# Minibinder mutations against a bacterial DUF1801 domain-containing protein

Target, a bacterial DUF1801 domain-containing protein: MMPNAFASIDEYLAAVADPRQRATLEKLRRTIKSTVPHAEECFSYGMPAFRVGKPLVAFAAARRHCALYPMSGRIIAELADELSKFDTSKGTIRFQPERPPSAALLRRIIRARLAEIESATSKKSAKGKSVKKKCAKAKTANGKSVKKKTAKNK

Starting binder: NKEREERVREVYEEAKKKVKDPKDQKLLLRLLLRMVERGLAYDPKTLLKAYRDYKKIKKGEISYEDIDEDEPNFLGDMMKDLQ

Predicted complex (target, then binder):
Amino acid sequence: MMPNAFASIDEYLAAVADPRQRATLEKLRRTIKSTVPHAEECFSYGMPAFRVGKPLVAFAAARRHCALYPMSGRIIAELADELSKFDTSKGTIRFQPERPPSAALLRRIIRARLAEIESATSKKSAKGKSVKKKCAKAKTANGKSVKKKTAKNK
Amino acid sequence: NKEREERVREVYEEAKKKVKDPKDQKLLLRLLLRMVERGLAYDPKTLLKAYRDYKKIKKGEISYEDIDEDEPNFLGDMMKDLQ
């Protein structure tokens, strides 16, 4: 018997028993989609999530609250003043479904994370050039064949 | 909830097949229960991934901060009370 692996965020949300959590997270999902239309829906460690190559944001209907995961420890610290009324930790914003982050705050979080992804992609590309030289000398251990083996996934 | 308990048991038993050490099997169960509490979509593959990443962190092969580049930092929050 297959354990419940949700095939989609639709299936996940349909399984959320609390209708207030479900409605609030459906609205949050719509805000993410409208902010980054090309983001792909996925699951990250079992969290319904969005990605743009890398994890963008995720969310969940926890037992006693809703959770938003900016996928970044820096963003929560950067927005500490705006998040002061929320229960937060390094990578988690917890809220009751009746008092979610505003759409404006959500968009700020999403855009900040997108900028991190874009910046990390640029650094990875430059670092990949350096690593490629390092990898190339490791890969040429048996002669002259120089192979560019920088995997695009790191 | 009886349905939830049955699902949890099924997921644990399937994932346990890949982990022979009794201490690690206990860790696997504790991790699974934490995933349930947080409302995560749990399945054997996801549970085993979280378990393996936790083990790498405990060995010092990666840190919670290292997974920020390619993985969410929430793993540190989820795992911090586990042995």

All structures and outcomes described here were computed, and none was measured.

## The binder's third helix and the loop after it

Following Asp70Gly, predicted binding to the target was enhanced over the starting design. Asp70, in the loop before the binder's fourth helix, had formed a salt bridge with target Lys54, whereas glycine only grazed target Ser72. The loop may have gained more from glycine's small size and backbone freedom than it lost with the charge pair. This mutant became the incumbent, the best design so far and the base for further mutations.

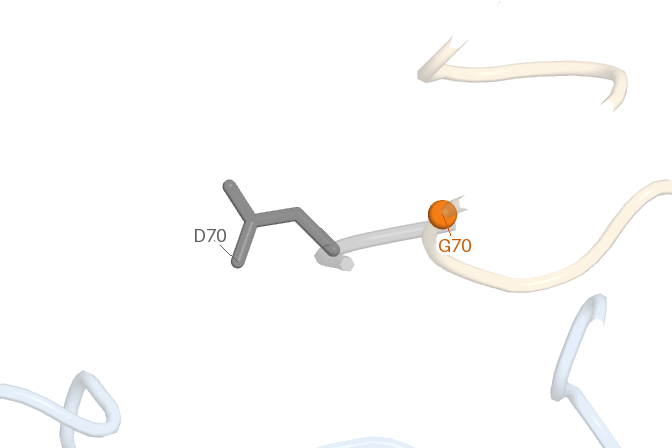
Asp70Gly, with no target residue near enough to draw; close-ups show the old side chain in gray, the new one in orange and target residues in blue. Throughout, dashed lines are the polar contacts of just the one model drawn; a bond that most other predictions lack is treated as absent in the text.

With Thr46Ile, the binder was predicted to bind far worse. Thr46, in its third helix, had rested against target Tyr45, and the mutant could not be placed on the target with confidence. Isoleucine keeps threonine's branching but replaces the hydroxyl with a larger, nonpolar group, which perhaps fitted poorly here. Thr46 stayed.

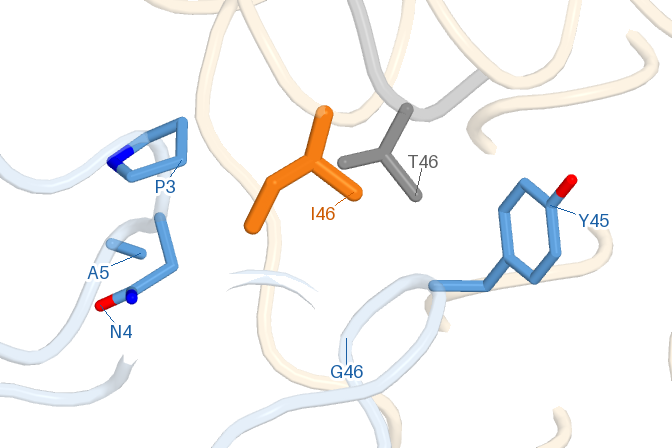
Thr46Ile with target Pro3, Asn4, Ala5, Tyr45 and Gly46.

The modeled complex suggested that Ile67Leu left binding about where the incumbent had it. Ile67, in a binder loop, had no consistent contact with the target, and leucine only brushed target Tyr45. An exchange of isomers at the fringe of the interface apparently mattered little, and it was not kept.

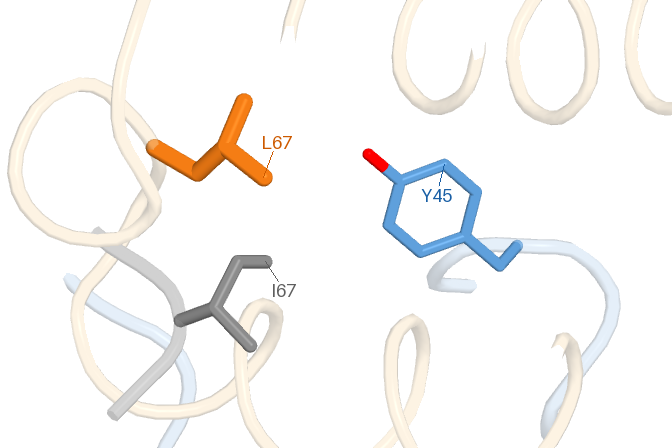
Ile67Leu with target Tyr45, the old binder overlaid on the new pose.

For Asp53Tyr, the computed verdict was a severely impaired binder. Asp53, in the binder's third helix, had both touched target Tyr45 and hydrogen-bonded to it; the mutant had no reliable pose. A short carboxylate is a good partner for a tyrosine hydroxyl, and a bulky ring probably could not reproduce that geometry. Asp53 was retained.

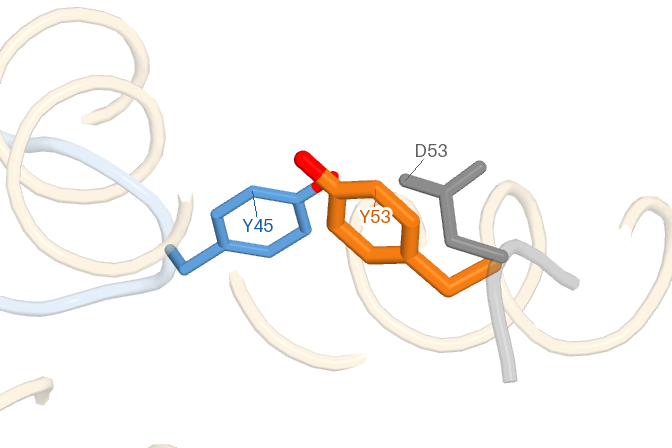
Asp53Tyr with target Tyr45, the mutant overlaid on the incumbent's pose.

Following Gly70Ile, predicted binding was sharply reduced. Where the binder's glycine had only skimmed target Ser72, isoleucine lay against target Tyr45, so a new hydrophobic contact came with a worse design. Glycine had now outperformed both a charged and a branched nonpolar residue, suggesting that this loop position needed flexibility or little bulk. Gly70 stayed.

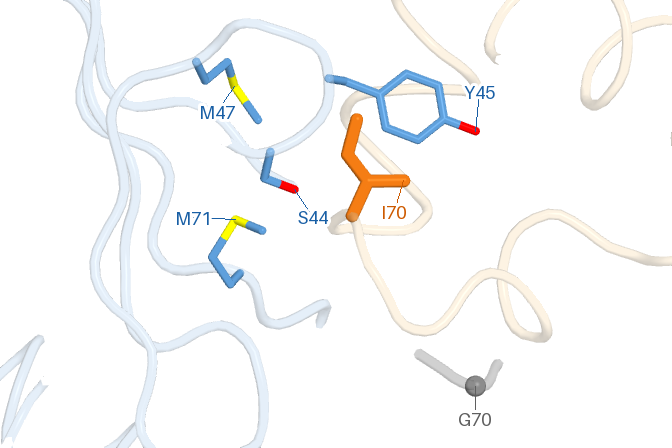
Gly70Ile with target Ser44, Tyr45, Met47 and Met71, the old binder overlaid on the new pose.

With Ile67Asp, the binder was expected to bind about equally well. Neither residue held a steady contact with the target, which plausibly explains why this loop position accepted a charge as readily as a hydrocarbon. The incumbent kept Ile67.

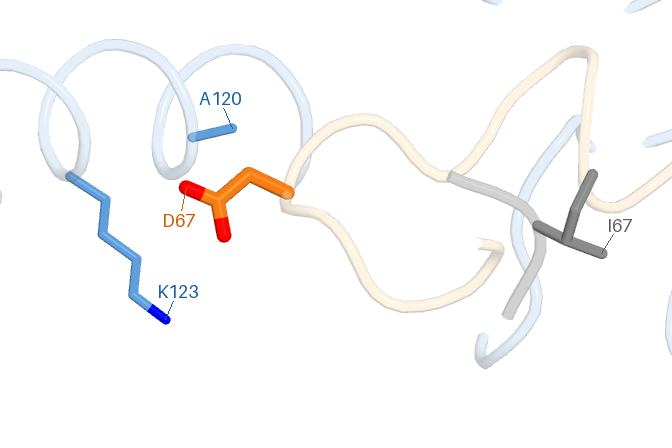
Ile67Asp with target Ala120 and Lys123, the old binder overlaid on the new pose.

Modeling suggested that Asp68Tyr loosened binding relative to the incumbent. Neither aspartate nor tyrosine at this binder loop position engaged the target consistently, although the binder's pose shifted. Direct contacts did not explain the loss, and the mutation was dropped.

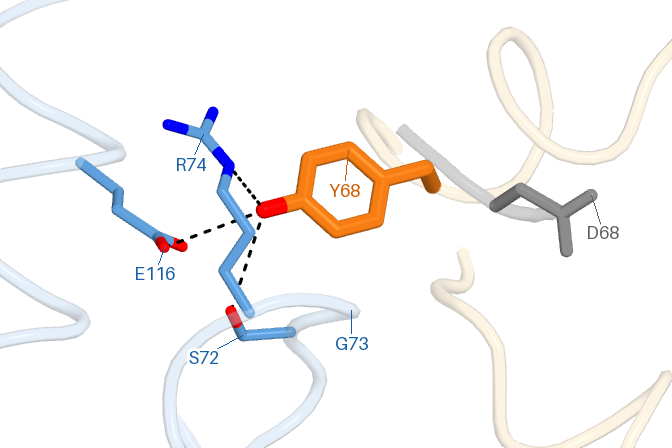
Asp68Tyr with target Ser72, Gly73, Arg74 and Glu116, the old binder overlaid on the new pose.

## The binder's second helix and the loop facing target Gly46

The predicted verdict on Ala41Ile was a greatly impaired binder. In the binder loop after the second helix, Ala41 had nestled against target Phe6, Phe43 and Gly46, with a hydrogen bond between its backbone and that of Gly46. With isoleucine, no convincing complex emerged. The site probably had room for a methyl group but not a branched chain, however hydrophobic. Ala41 stayed.

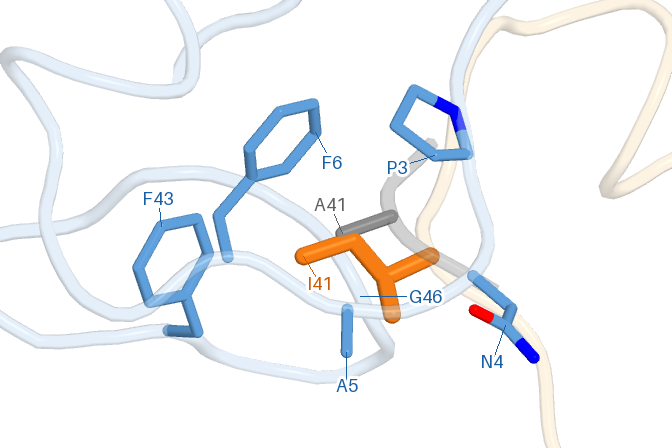
Ala41Ile among target residues including Phe6, Phe43 and Gly46.

Following Gly39Ile, computed binding fell steeply. The backbone of Gly39, in the same binder loop, had hydrogen-bonded to target Tyr12, and the mutant's placement was uncertain. Glycine just past a helix often adopts backbone angles that are unfavorable for isoleucine, so the mutation may have distorted the turn presenting that bond. It was discarded.

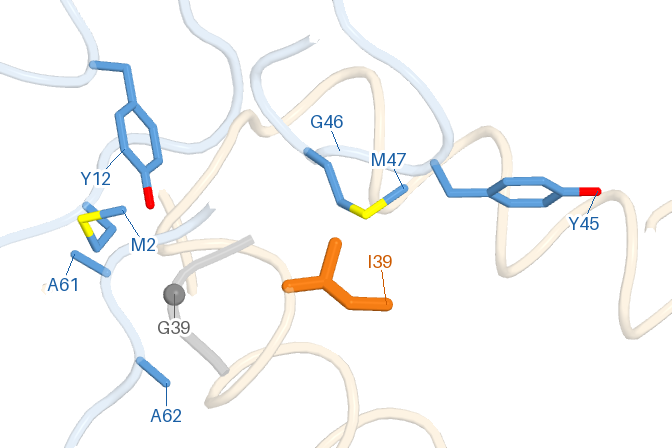
Gly39Ile overlaid on the incumbent's pose, with target residues including Tyr12, Gly46 and Met47.

With Leu40Met, the binder was predicted to bind about as well as before. Its loop residue Leu40 had leaned on target Gly46 and Met47, while methionine met Tyr45 and Met47. Elsewhere, binder Phe74 gained contact with target Ser44, and binder Ala41 lost contact with target Phe43. These changes may have roughly canceled, and Leu40 was retained.

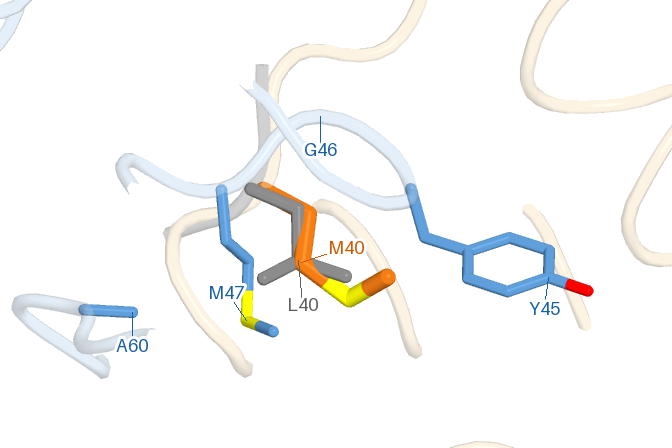
Leu40Met with target Tyr45, Gly46, Met47 and Ala60.

Modeling indicated that Glu37Ala greatly loosened binding. Glu37, in the binder's second helix, had shared a backbone-to-backbone hydrogen bond with target Arg63, and the mutant had no dependable pose. Alanine can make the same bond, so that contact alone did not explain the result. Charge may have mattered, since Glu37 had formed salt bridges with target Arg63 and Arg64 in the starting design. The incumbent stood.

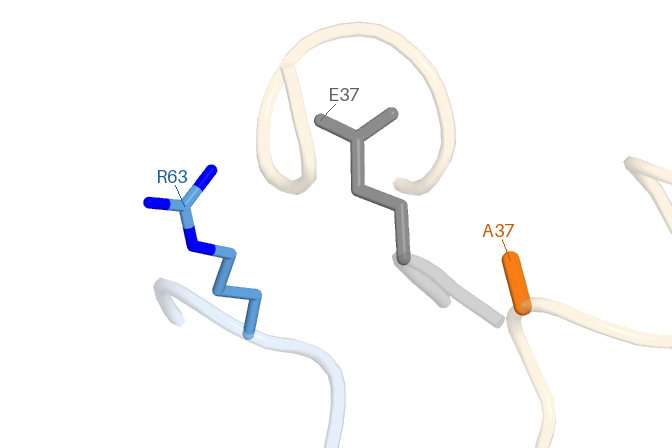
Glu37Ala with target Arg63, the mutant overlaid on the incumbent's pose.

For Glu37Tyr, the computed verdict was a badly impaired binder. A complex with the backbone bond to target Arg63 again gave way to an uncertain pose. Small and large neutral residues had both fared poorly, consistent with a preference for negative charge near this basic stretch of the target. Binder Glu37 stayed.

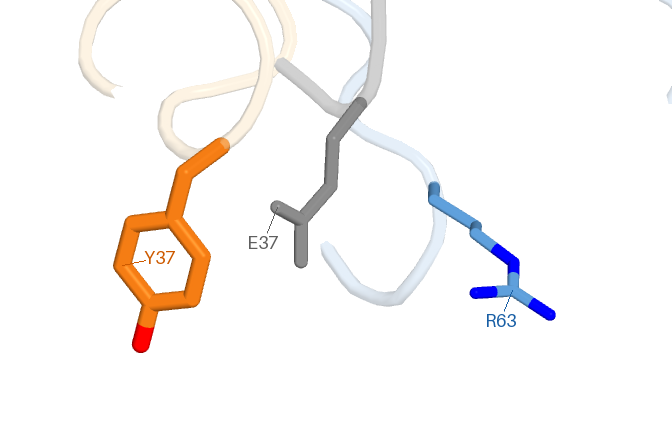
Glu37Tyr overlaid on the incumbent's pose, beside target Arg63.

## The helical face against target Tyr45

Following Lys49Thr, predicted binding was much reduced. Lys49, in the binder's third helix, had lain against target Tyr45, whereas threonine made only glancing contact with target Tyr45 and Lys144. Lysine's long hydrocarbon stem can cover an aromatic ring, and threonine was probably too short to do so, besides being less suited to a helix. The mutation was not kept.

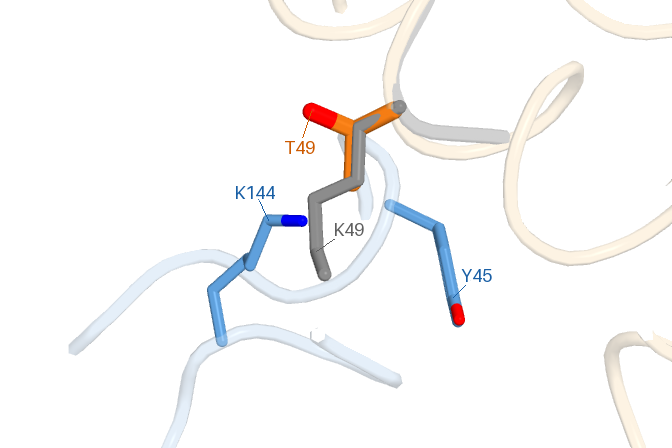
Lys49Thr with target Tyr45 and Lys144, the old binder overlaid on the new pose.

The modeled complex suggested that Ala50Val tightened binding. Both residues, in the binder's third helix, sat against target Tyr45, and valine's extra methyl groups may have filled the space beside the ring more snugly. Binder Glu10 and Pro44 also gained contact with target Met2, so part of the benefit may have been indirect. The mutant, carrying Gly70 and Val50, became the incumbent.

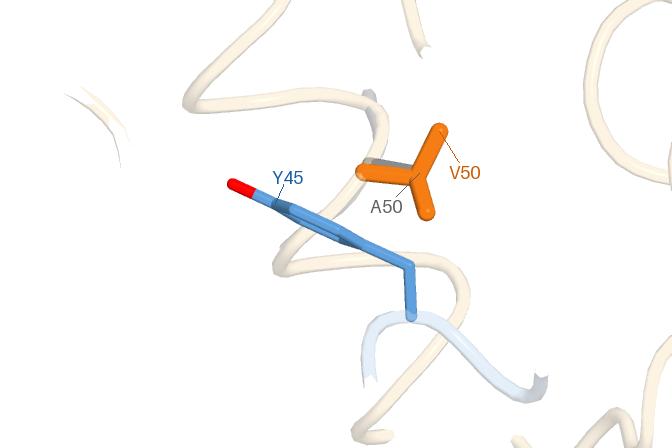
Ala50Val with target Tyr45.

When Thr46Ile was made in this new incumbent, the binder was expected to bind worse. Isoleucine kept threonine's contact with target Tyr45 and also reached target Gly46, but binder Glu10 parted from target Met2. The penalty was milder than before, yet both results suggested that the smaller, polar threonine fitted better. It remained in place.

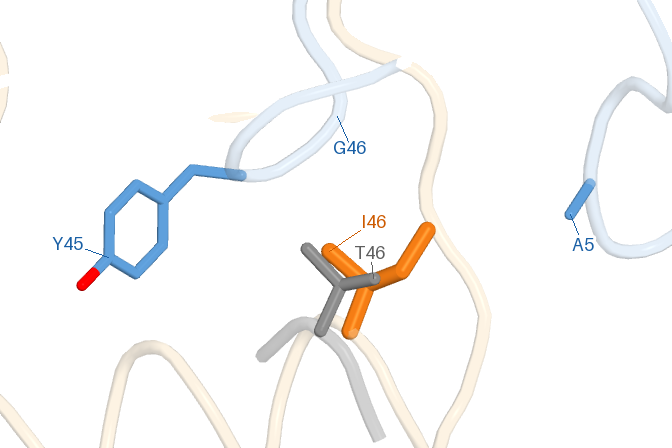
Thr46Ile with target Ala5, Tyr45 and Gly46.

## The loop at target Gly46 and the binder's fourth helix

For Leu40Met, now alongside Val50, the predicted verdict was a roughly equivalent binder. Methionine again exchanged leucine's contact with target Gly46 for Tyr45 while keeping Met47. The pose shifted, and binder Ala41 again lost touch with target Phe43. Either of these similarly sized hydrophobic residues seemed adequate, and Leu40 stayed.

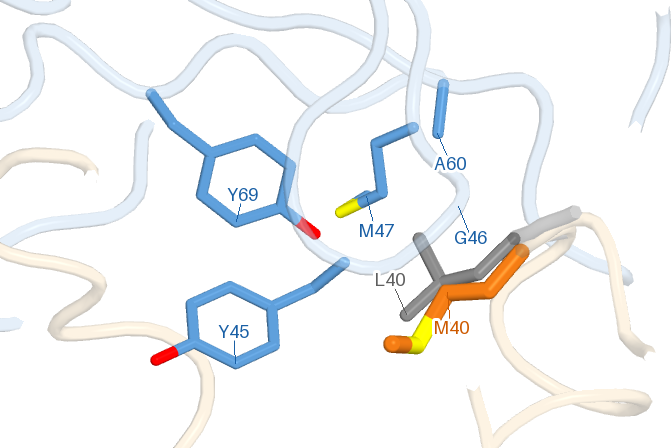
Leu40Met with target Tyr45, Gly46, Met47, Ala60 and Tyr69.

Following Ala41Gly, predicted binding was reduced. Glycine preserved the backbone hydrogen bond to target Gly46 but gave up alanine's packing against target Phe6, Phe43 and Gly46. Binder Glu10 and Pro44 also lost contact with target Met2. Together with the isoleucine result, this suggested a hollow sized for a methyl group. Ala41 was retained.

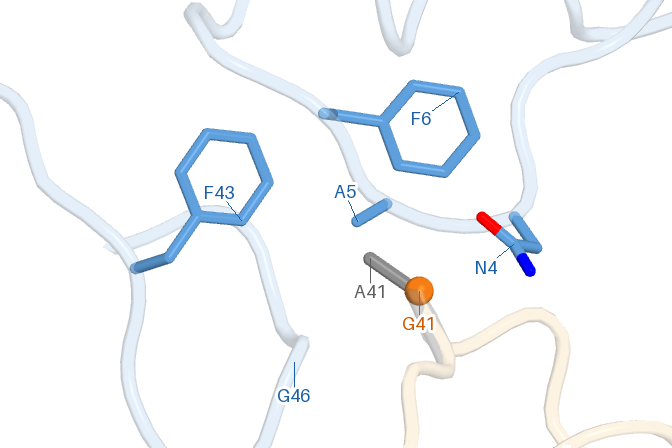
Ala41Gly with target Asn4, Ala5, Phe6, Phe43 and Gly46.

With Gly76Leu, the binder was predicted to bind better. Neither residue at this fourth-helix position made a lasting target contact, but the pose shifted. Binder Asp68 gained a backbone hydrogen bond to target Arg51, and binder Glu71 moved from target Tyr45 to Ser72. Binder Arg38 also came near target Arg94, a potentially repulsive pairing. The benefit was presumably indirect: leucine favors helices far more than glycine does and may have steadied this one. The mutant became the incumbent.

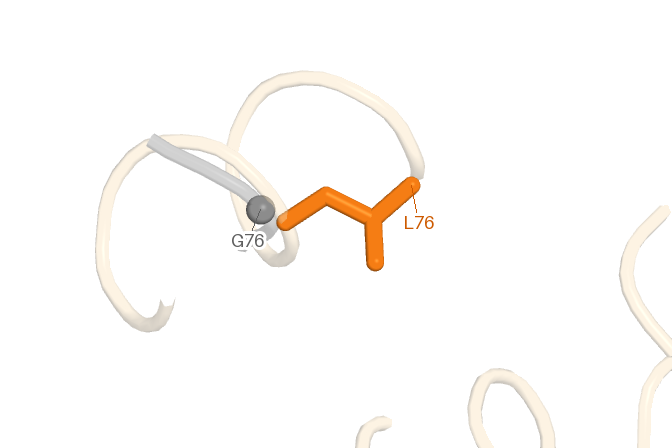
Gly76Leu, with no target residue near enough to draw.

The modeled complex suggested that Ala41Gly, made in the Leu76 incumbent, loosened binding. Once more the backbone bond to target Gly46 survived while the packing against target Phe6, Phe43 and Gly46 disappeared. The bond from binder Asp68 to target Arg51 was also lost, as was the close approach of binder Arg38 to target Arg94. The methyl group appeared to matter in both backgrounds, and Ala41 stayed.

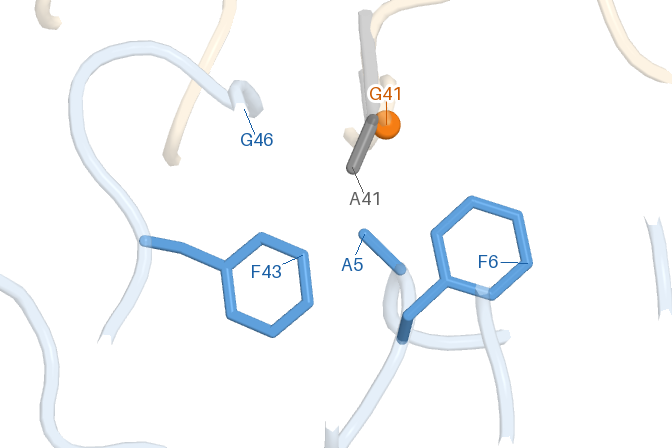
Ala41Gly with target Ala5, Phe6, Phe43 and Gly46.

## The whole interface

The best design overall combined Ala50Val, Asp70Gly and Gly76Leu. It was predicted to bind far better than the starting design, and its interface was modeled with confidence.

Final binder: NKEREERVREVYEEAKKKVKDPKDQKLLLRLLLRMVERGLAYDPKTLLKVYRDYKKIKKGEISYEDIDEGEPNFLLDMMKDLQ

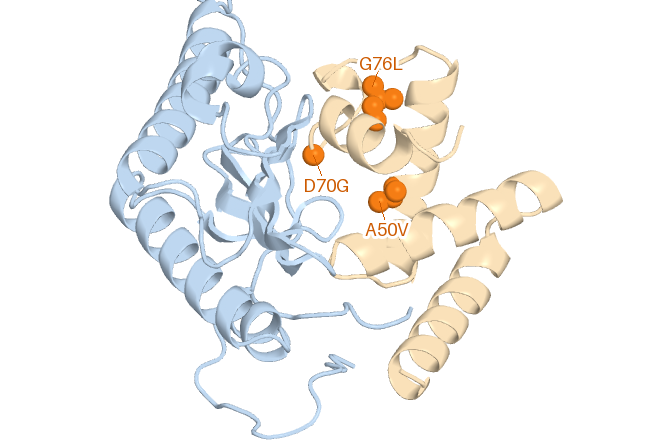
The final complex, with the target in pale blue, the binder in pale orange and side chains that differ from the start as orange spheres.

The predictions favored a binder that surrounded target Tyr45. Binder Thr46, Lys49, Val50 and Asp53 met it from the third helix, and Phe74 and Leu75 from the fourth. The preferred side chains were small and polar at 46, long at 49, compact and hydrophobic at 50, and short and hydrogen-bonding at 53. Binder Phe74 also contacted target Met47 and Tyr69, and binder Asp77 hydrogen-bonded to target Ser89 and Thr92, although positions 74, 75 and 77 were never varied.

Binder residues 37 to 41 formed the other main patch, with backbone hydrogen bonds to target Arg63, Tyr12 and Gly46. Here the predictions favored acidic glutamate at 37, glycine at 39, leucine or methionine at 40, and alanine's methyl group at 41 against target Phe6 and Phe43. Away from close contact, they favored glycine at binder position 70 and helix-forming leucine at 76, while 67 tolerated both substitutions tried.

The changes to avoid, by these predictions, were added bulk at binder positions 39, 41, 46, 53 and 70, tyrosine at 68, removal of the charge at 37, and shortening of the side chain at 41 or 49. An extra target contact was not enough to improve a design, and residues that appeared to suit the available space and the local backbone did best.